# Engineering a nanobody against a yippee-like protein

The target was a yippee-like protein from the walnut family, Juglandaceae, possibly a single domain of it.

Target sequence: MGRLYLIEYDQTPDKRFYLCRSCQTHIASAQDFLSSTLVNIFFEKVVNVVIDDPVHYWRDLKDRTVANVLCIKCNILLGRKYVEVEEPTLEIREGTIRMEQKKLLFWNGKVLVDELPIPQSEAFV

Starting nanobody (VHH): QVQLVESGGGLVQAGGSLRLSCAASGSIANANLTGWYRQAPGKQRELVAAILKSGTIVYADSVKGRFTLSRDNAKNTVYLQMNSLKPEDTAVYYCNVLRGSQYWGQGTQVTVSS

Folding the sequences together gives this model.
Amino acid sequence: MGRLYLIEYDQTPDKRFYLCRSCQTHIASAQDFLSSTLVNIFFEKVVNVVIDDPVHYWRDLKDRTVANVLCIKCNILLGRKYVEVEEPTLEIREGTIRMEQKKLLFWNGKVLVDELPIPQSEAFV
Amino acid sequence: QVQLVESGGGLVQAGGSLRLSCAASGSIANANLTGWYRQAPGKQRELVAAILKSGTIVYADSVKGRFTLSRDNAKNTVYLQMNSLKPEDTAVYYCNVLRGSQYWGQGTQVTVSS
């Protein structure tokens, strides 16, 4: 059985990534950013998390199944992964992850910041 | 509902070894995470080692090469073999199982003297 360790992104001026606010475990590369609102942020892929059992629920008359996403290092709830989605969109579809912006920090190439970038892909162009 | 009972903690000199055991009252084979966390006084609880549902084992960098996690599904028991112990390994070690909910043991003290 091979051993694995937590994934670490390079904390260098040319890199951008998100971290758990509580323990600073690396969570997502900016390359996996999909979209954001004032409250939420959506990713194609995240790292260093554990995914719990899926739970069925209704939202806006649409059937969805989601699973809690926890930081593997400190166990805080970071967000939810979409497992099944009726009428999917780019950001709300099987495999994408929604997190609360307030649960994250961001490496902007110079310092860690707790106010995430302005919504839209231009922040990462 | 899963109950977890840890054993194997104690006092040991630096460089020594301990083996922790965590016996579960029910099956742990389907758990999304089974493993060990630790907490030293005044510090945040942190991952030591965990087996994920895929069978992948993840270790904290701080225990690199010194600790080995294993699981016996027939006995519903997970083990942590701790070698080359250092004073900074001193903490309460908690067994953790994630299966629909988080289940925690009450913890076992490990104290490593210099």

The site on the target comprised the strand residues Val50, Ile51 and Leu70 and the loop residues Arg3 to Leu6, Ser22, Cys23, Asp52, Asp53 and Ile72 to Asn75. Numbering is sequential along each chain and follows no antibody scheme.

All structures, and all judgments of whether binding rose, fell or held, were computed rather than measured. Each variant was compared with the parent sequence, meaning the best design up to that point. Mutated residues always belong to the nanobody.

## 1. G100A

Gly100, in CDR3, hydrogen-bonded through its backbone to the target's Asp52 and Asp53. With G100A, the nanobody ended up binding worse in the prediction. No reliable complex emerged. Glycine can adopt backbone angles that are unfavorable for other residues, and the loop may have needed them to reach the aspartates.

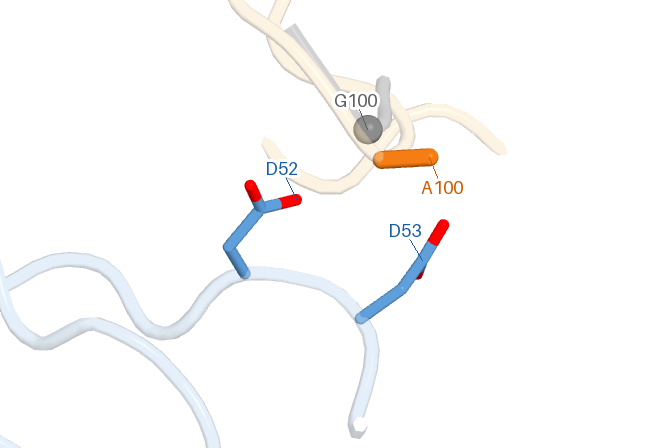
G100A beside the target's Asp52 and Asp53, with the old side chain in gray, the new one in orange and target residues in blue. Only one of the repeated predictions is pictured each time, with dashes for its possible hydrogen bonds; the description keeps to bonds found in a majority of the models.

## 2. N32V

Asn32, in CDR1, lay against the target's Asp52 and hydrogen-bonded to Asp53. When N32V was examined, the result was a large predicted loss relative to the parent sequence. Its placement on the target was uncertain. Valine has no side-chain hydrogen-bond donor and probably made a poor neighbor for the carboxylates.

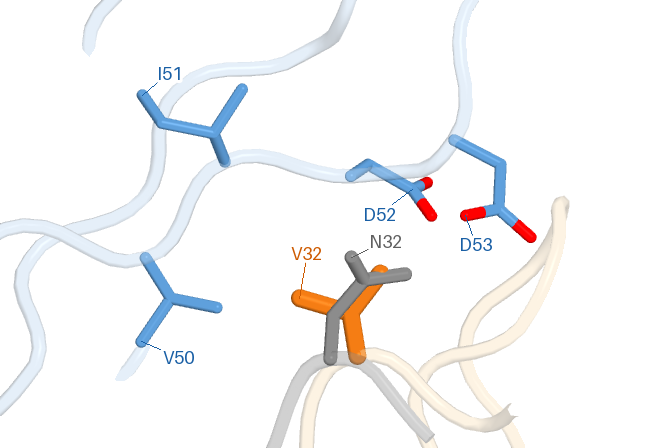
N32V with target residues Val50, Ile51, Asp52 and Asp53.

## 3. L33I/Y59F

Leu33, in CDR1, rested on the target's Val50 and Ile72. Tyr59, in CDR2, contacted the target's Arg3 and Tyr5 and shared a backbone hydrogen bond with Leu4. The modelled grip of L33I/Y59F loosened sharply, and no dependable pose was found. Both mutations were conservative, one moving a branch and the other removing a hydroxyl, but this variant could not separate their effects.

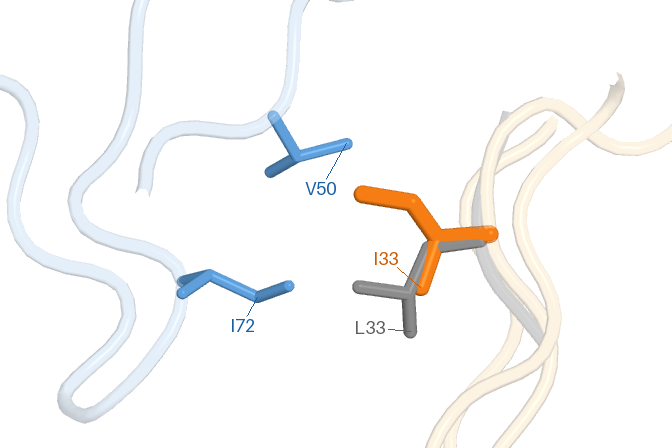
L33I, overlaid on the parent's pose, with the target's Val50 and Ile72.

## 4. I57M/Y59H

Ile57 and Tyr59, both in CDR2, formed backbone hydrogen bonds with the target's Leu4, and Tyr59 also leaned on Arg3 and Tyr5. As for I57M/Y59H, the nanobody was predicted to bind better, and both mutations were carried forward.

The backbone pairing survived. Met57 reached the target's Met1, while His59 kept the contact with Tyr5 but not with Arg3. A flexible methionine and a smaller ring may have fitted the target's N-terminal segment better, although neither could be credited alone.

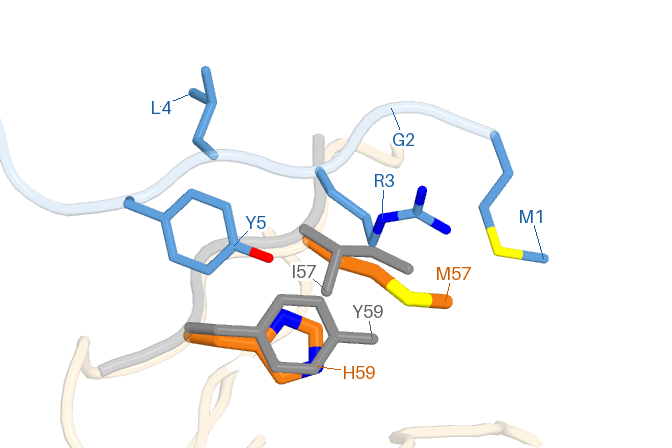
I57M/Y59H alongside target residues Met1 to Tyr5.

## 5. S101Y

Ser101, in CDR3, only grazed the target's Asp52. Computed binding for S101Y showed a large loss against the parent sequence. The variant could not be placed with confidence. A broad, rigid ring may have been hard to accommodate in this part of the loop.

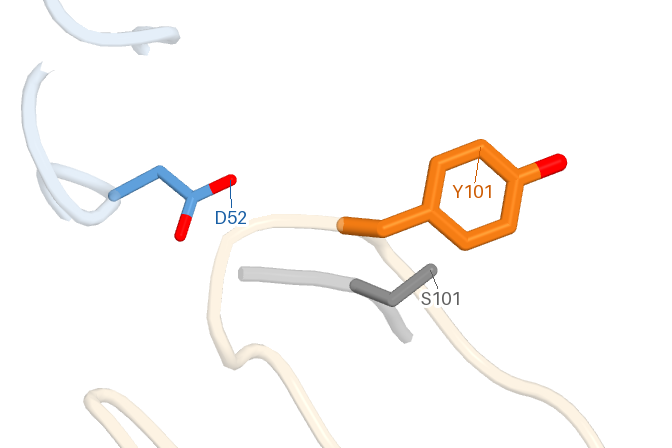
S101Y near the target's Asp52.

## 6. S101G

S101G removed the side chain of the same serine, at the margin of the target's Asp52. The predicted grip tightened, and this variant became the parent sequence. Gly101 made a backbone hydrogen bond to Asp52, perhaps because the more flexible loop could turn an amide toward the carboxylate.

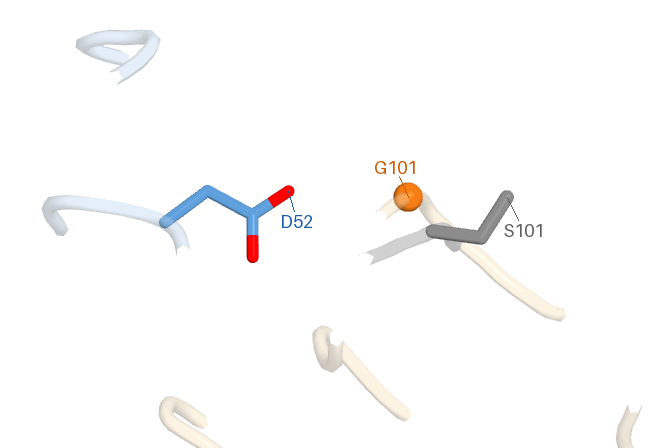
S101G near the target's Asp52.

## 7. H59Y/L98R

His59 paired with the backbone of the target's Leu4, and Leu98, in CDR3, lay against the target's Val50, Asp52 and Leu70. With H59Y/L98R, modelled binding ended up far worse, with no trustworthy pose. Tyrosine had already been accommodated at position 59, so suspicion fell on Arg98, though it was not isolated. Despite the nearby aspartate, it would have put a charge on a largely nonpolar patch.

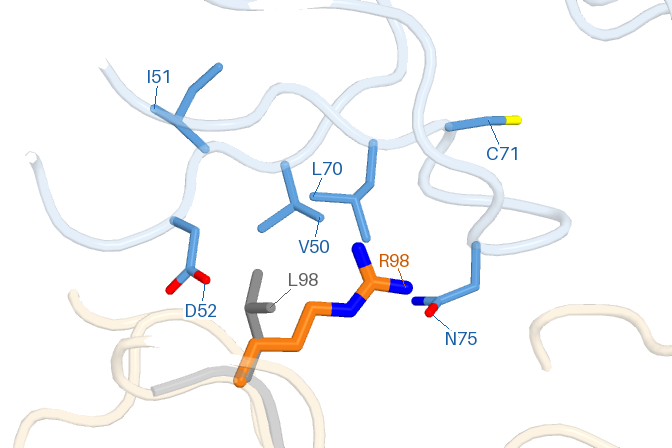
L98R, overlaid on the parent's pose, with target residues including Val50, Asp52 and Leu70.

## 8. N32S/G100Q

Asn32 and Gly100 each hydrogen-bonded to the target's Asp52 and Asp53, and Asn32 also touched Ile51. For N32S/G100Q, the predicted result was a severe loss relative to the parent sequence. No convincing complex formed. Serine may have been too short to replace asparagine, and glutamine may have restricted the glycine's backbone. Either could have been responsible.

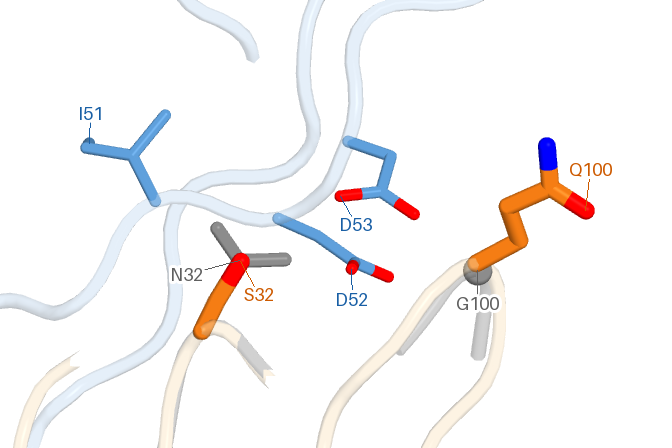
N32S/G100Q, overlaid on the parent's pose, with the target's Ile51, Asp52 and Asp53.

## 9. K53M/N96L

The nanobody's Lys53, in CDR2, brushed the target's Asp53, while Asn96, in CDR3, brushed the target's Asn75. The computed grip of K53M/N96L loosened greatly, leaving the pose unresolved. Lysine can attract an acidic patch without close contact, so the lost charge was a possible cause, but the pair did not establish it.

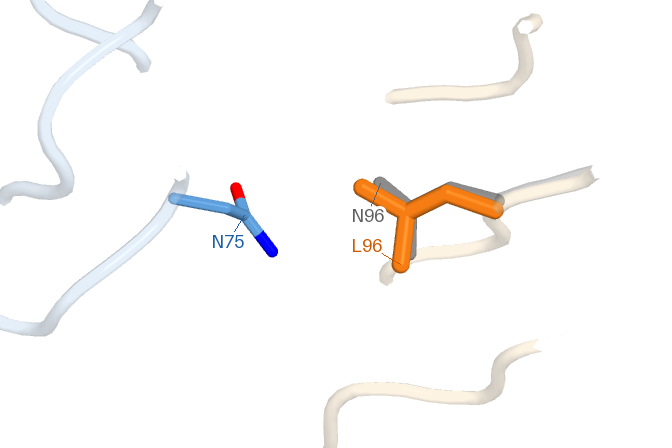
N96L near the target's Asn75.

## 10. G101K

Gly101 offered its backbone to the target's Asp52. With G101K, the nanobody was predicted to bind about as well as before, and the parent sequence was kept.

Lys101 lost that hydrogen bond and scarcely met Asp52. Elsewhere, His59 gained contact with the target's Tyr5, and Gln102 left the target's Leu70. Attraction to the aspartates may have offset the missing bond. Size alone evidently did not explain the tyrosine result.

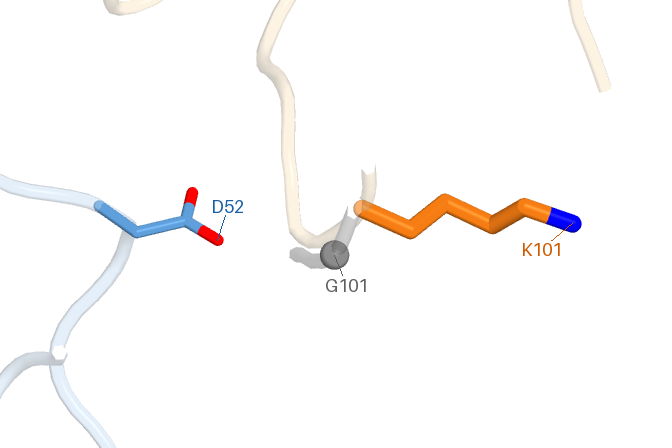
G101K near the target's Asp52.

## 11. V58W

Val58, in CDR2, sat against the target's Leu4. When V58W was modelled, binding fell far below that of the parent sequence. No reliable pose was obtained. The large indole probably crowded the backbone pairing made by residues 57 and 59 on either side.

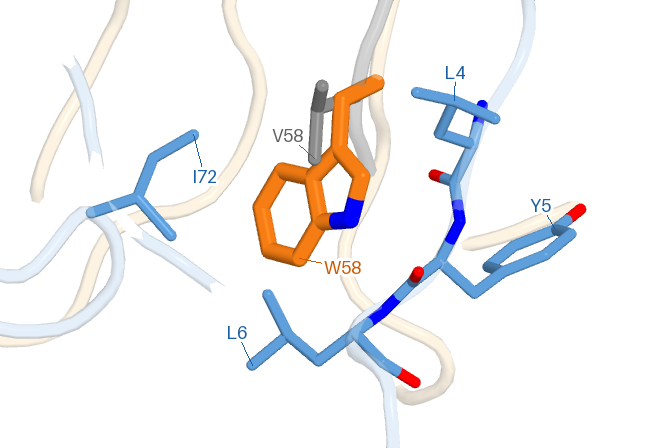
V58W, overlaid on the parent's pose, with the target's Leu4, Tyr5, Leu6 and Ile72.

## 12. L33F

Leu33 bridged the target's Val50 and Ile72. The predicted grip of L33F loosened markedly, and the variant found no well-defined position. Phenylalanine preserved the hydrophobic character, so its flat, wider shape was the likelier difficulty.

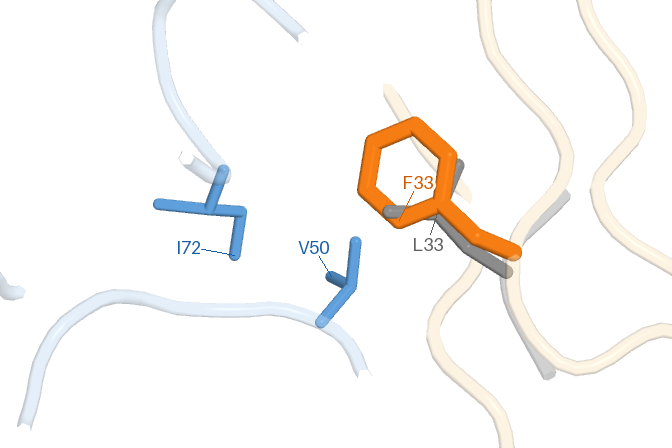
L33F with the target's Val50 and Ile72.

## 13. G101R

G101R replaced the glycine whose backbone bonded to the target's Asp52. Computed binding ended up about the same, and glycine was retained.

Arg101 made only glancing contact with Asp52. His59 gained contact with the target's Tyr5, while Val58 lost the target's Leu4. As with lysine, a flexible basic side chain seemed to be tolerated without forming a salt bridge.

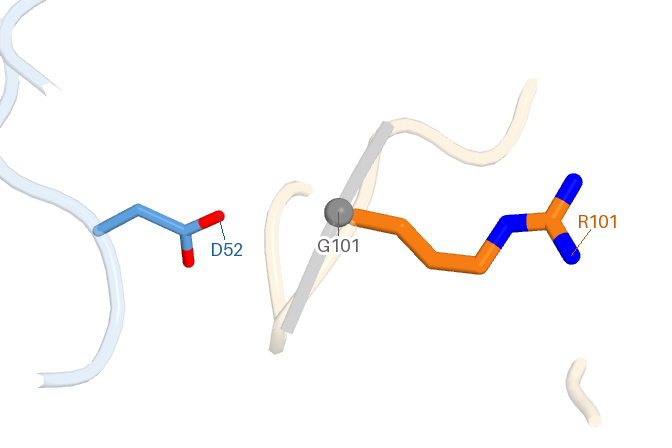
G101R near the target's Asp52.

## 14. N96L/Q102S

In CDR3, Asn96 skimmed the target's Asn75, while Gln102 hydrogen-bonded to Asn75 and lay against the target's Leu70. For N96L/Q102S, the result was a predicted gain over the parent sequence, and both mutations were adopted.

Ser102 kept the bond to Asn75 but gave up Leu70, and Leu96 remained peripheral. His59 gained contact with the target's Tyr5, and the framework's Tyr37 lost a hydrogen bond to Asn75. These contacts did not readily explain the gain. Because Leu96 was accepted here, K53M became the stronger suspect in variant 9.

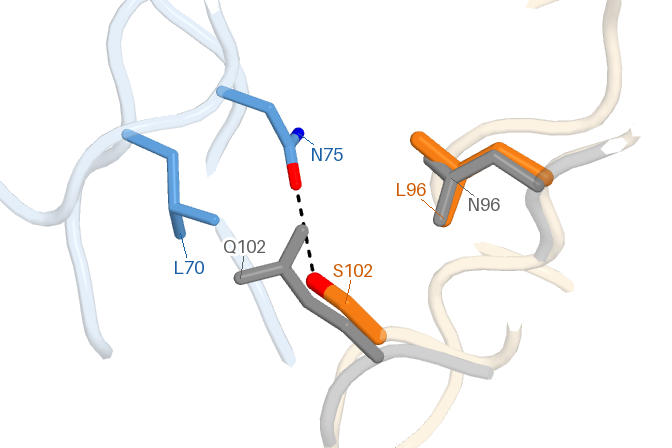
N96L/Q102S with the target's Leu70 and Asn75.

## 15. L33F in the new parent sequence

L33F was applied to the updated parent, where Leu33 still lay on the target's Val50 and Ile72. The modelled grip loosened sharply.

This time a pose emerged, with Phe33 touching both residues. In the framework, Tyr37 and Arg45 gained contacts with the target's Cys74, Gln44 shifted its hydrogen bond to the backbone of Ser22, and Leu47 lost its packing on Lys73. Asn32 lost the target's Ile51. The ring may have nudged the whole nanobody out of its preferred fit.

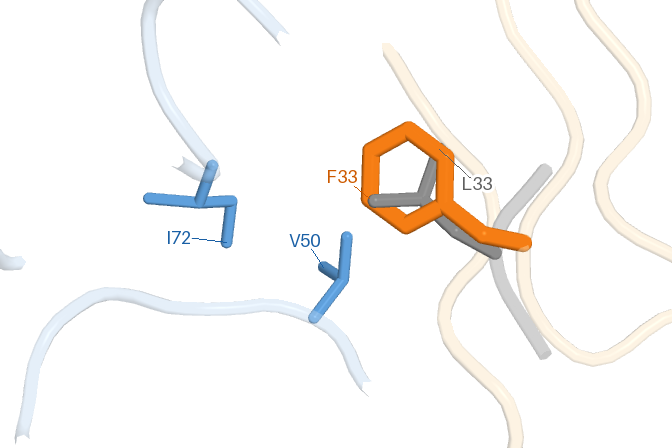
L33F in the updated parent, with the target's Val50 and Ile72.

## 16. N32L/L33P

Asn32 touched the target's Ile51 and bonded to both aspartates, while Leu33 covered the target's Val50 and Ile72. As for N32L/L33P, the nanobody was expected to bind far worse, and no credible complex was found. Leucine could not replace the amide's hydrogen bonds, and proline could have distorted CDR1, but their contributions were inseparable.

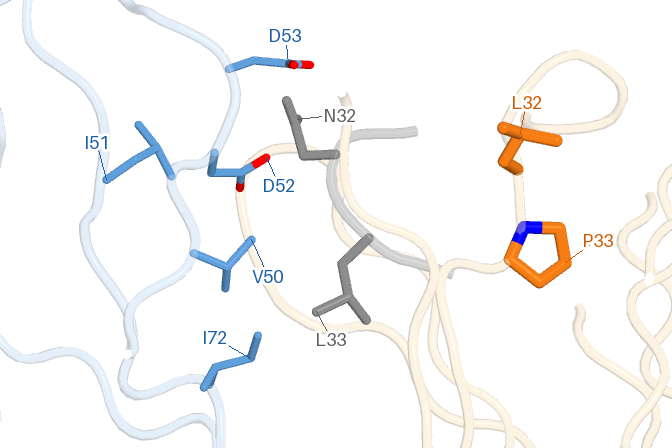
N32L/L33P, overlaid on the parent's pose, with target residues Val50 to Asp53 and Ile72.

## 17. L33I

L33I alone altered the leucine spanning the target's Val50 and Ile72. The computed result was a large loss relative to the parent sequence.

Ile33 kept Val50 but no longer reached Ile72. Asn32 lost the target's Ile51, Thr56 and Met57 lost their contacts with Leu4, and Lys64 approached the like-charged Arg3. Gln44 gained a bond to the backbone of the target's Ser22. Branching nearer the backbone apparently unsettled the wider interface, and may also have accounted for variant 3.

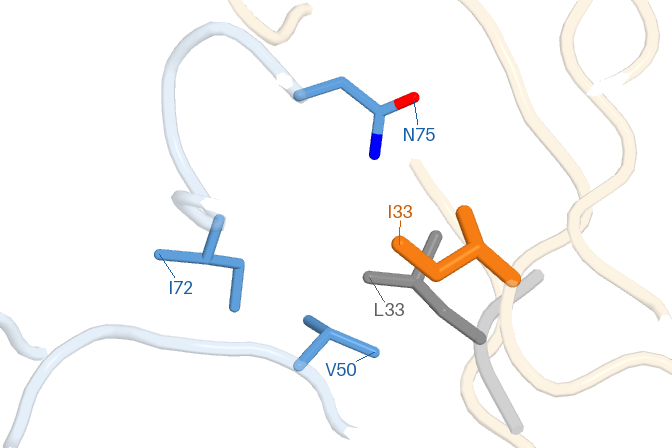
L33I with the target's Val50, Ile72 and Asn75.

## The resulting design

The best design overall was variant 14, carrying I57M/Y59H/N96L/S101G/Q102S. It was predicted to bind far better than the starting nanobody, although its interface was modelled with only moderate confidence.

Final sequence: QVQLVESGGGLVQAGGSLRLSCAASGSIANANLTGWYRQAPGKQRELVAAILKSGTMVHADSVKGRFTLSRDNAKNTVYLQMNSLKPEDTAVYYCLVLRGGSYWGQGTQVTVSS

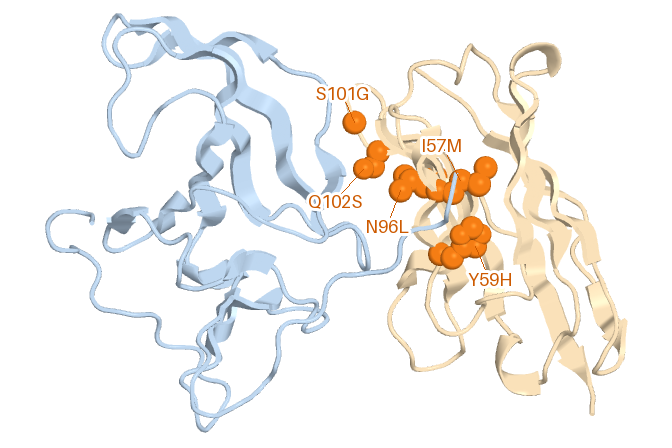
The final complex, with the target in pale blue, the nanobody in pale orange and side chains that differ from the start as orange spheres.

## What the target asks of a binder

At the target's Asp52 and Asp53, the predictions favored hydrogen-bond donors: asparagine at nanobody position 32 and the backbones of glycines at 100 and 101. Lysine and arginine were equally acceptable at 101, and keeping Lys53 appeared prudent.

On the hydrophobic patch around the target's Val50 and Ile72, they favored leucine specifically at 33 and, less certainly, at 98. Along the target's N-terminal segment, they favored backbone pairing with Leu4 through Met57 and His59, with a compact valine between them. Near the target's Asn75, Ser102 together with Leu96 was preferred. The framework residues Tyr37, Gln44, Leu47, Lys64 and Trp104 also made contacts, but were never varied.

The predictions argued against aromatic bulk at 33, 58 or 101, isoleucine at 33, a nonpolar residue at 32, a side chain at 100 and, tentatively, a charge at 98.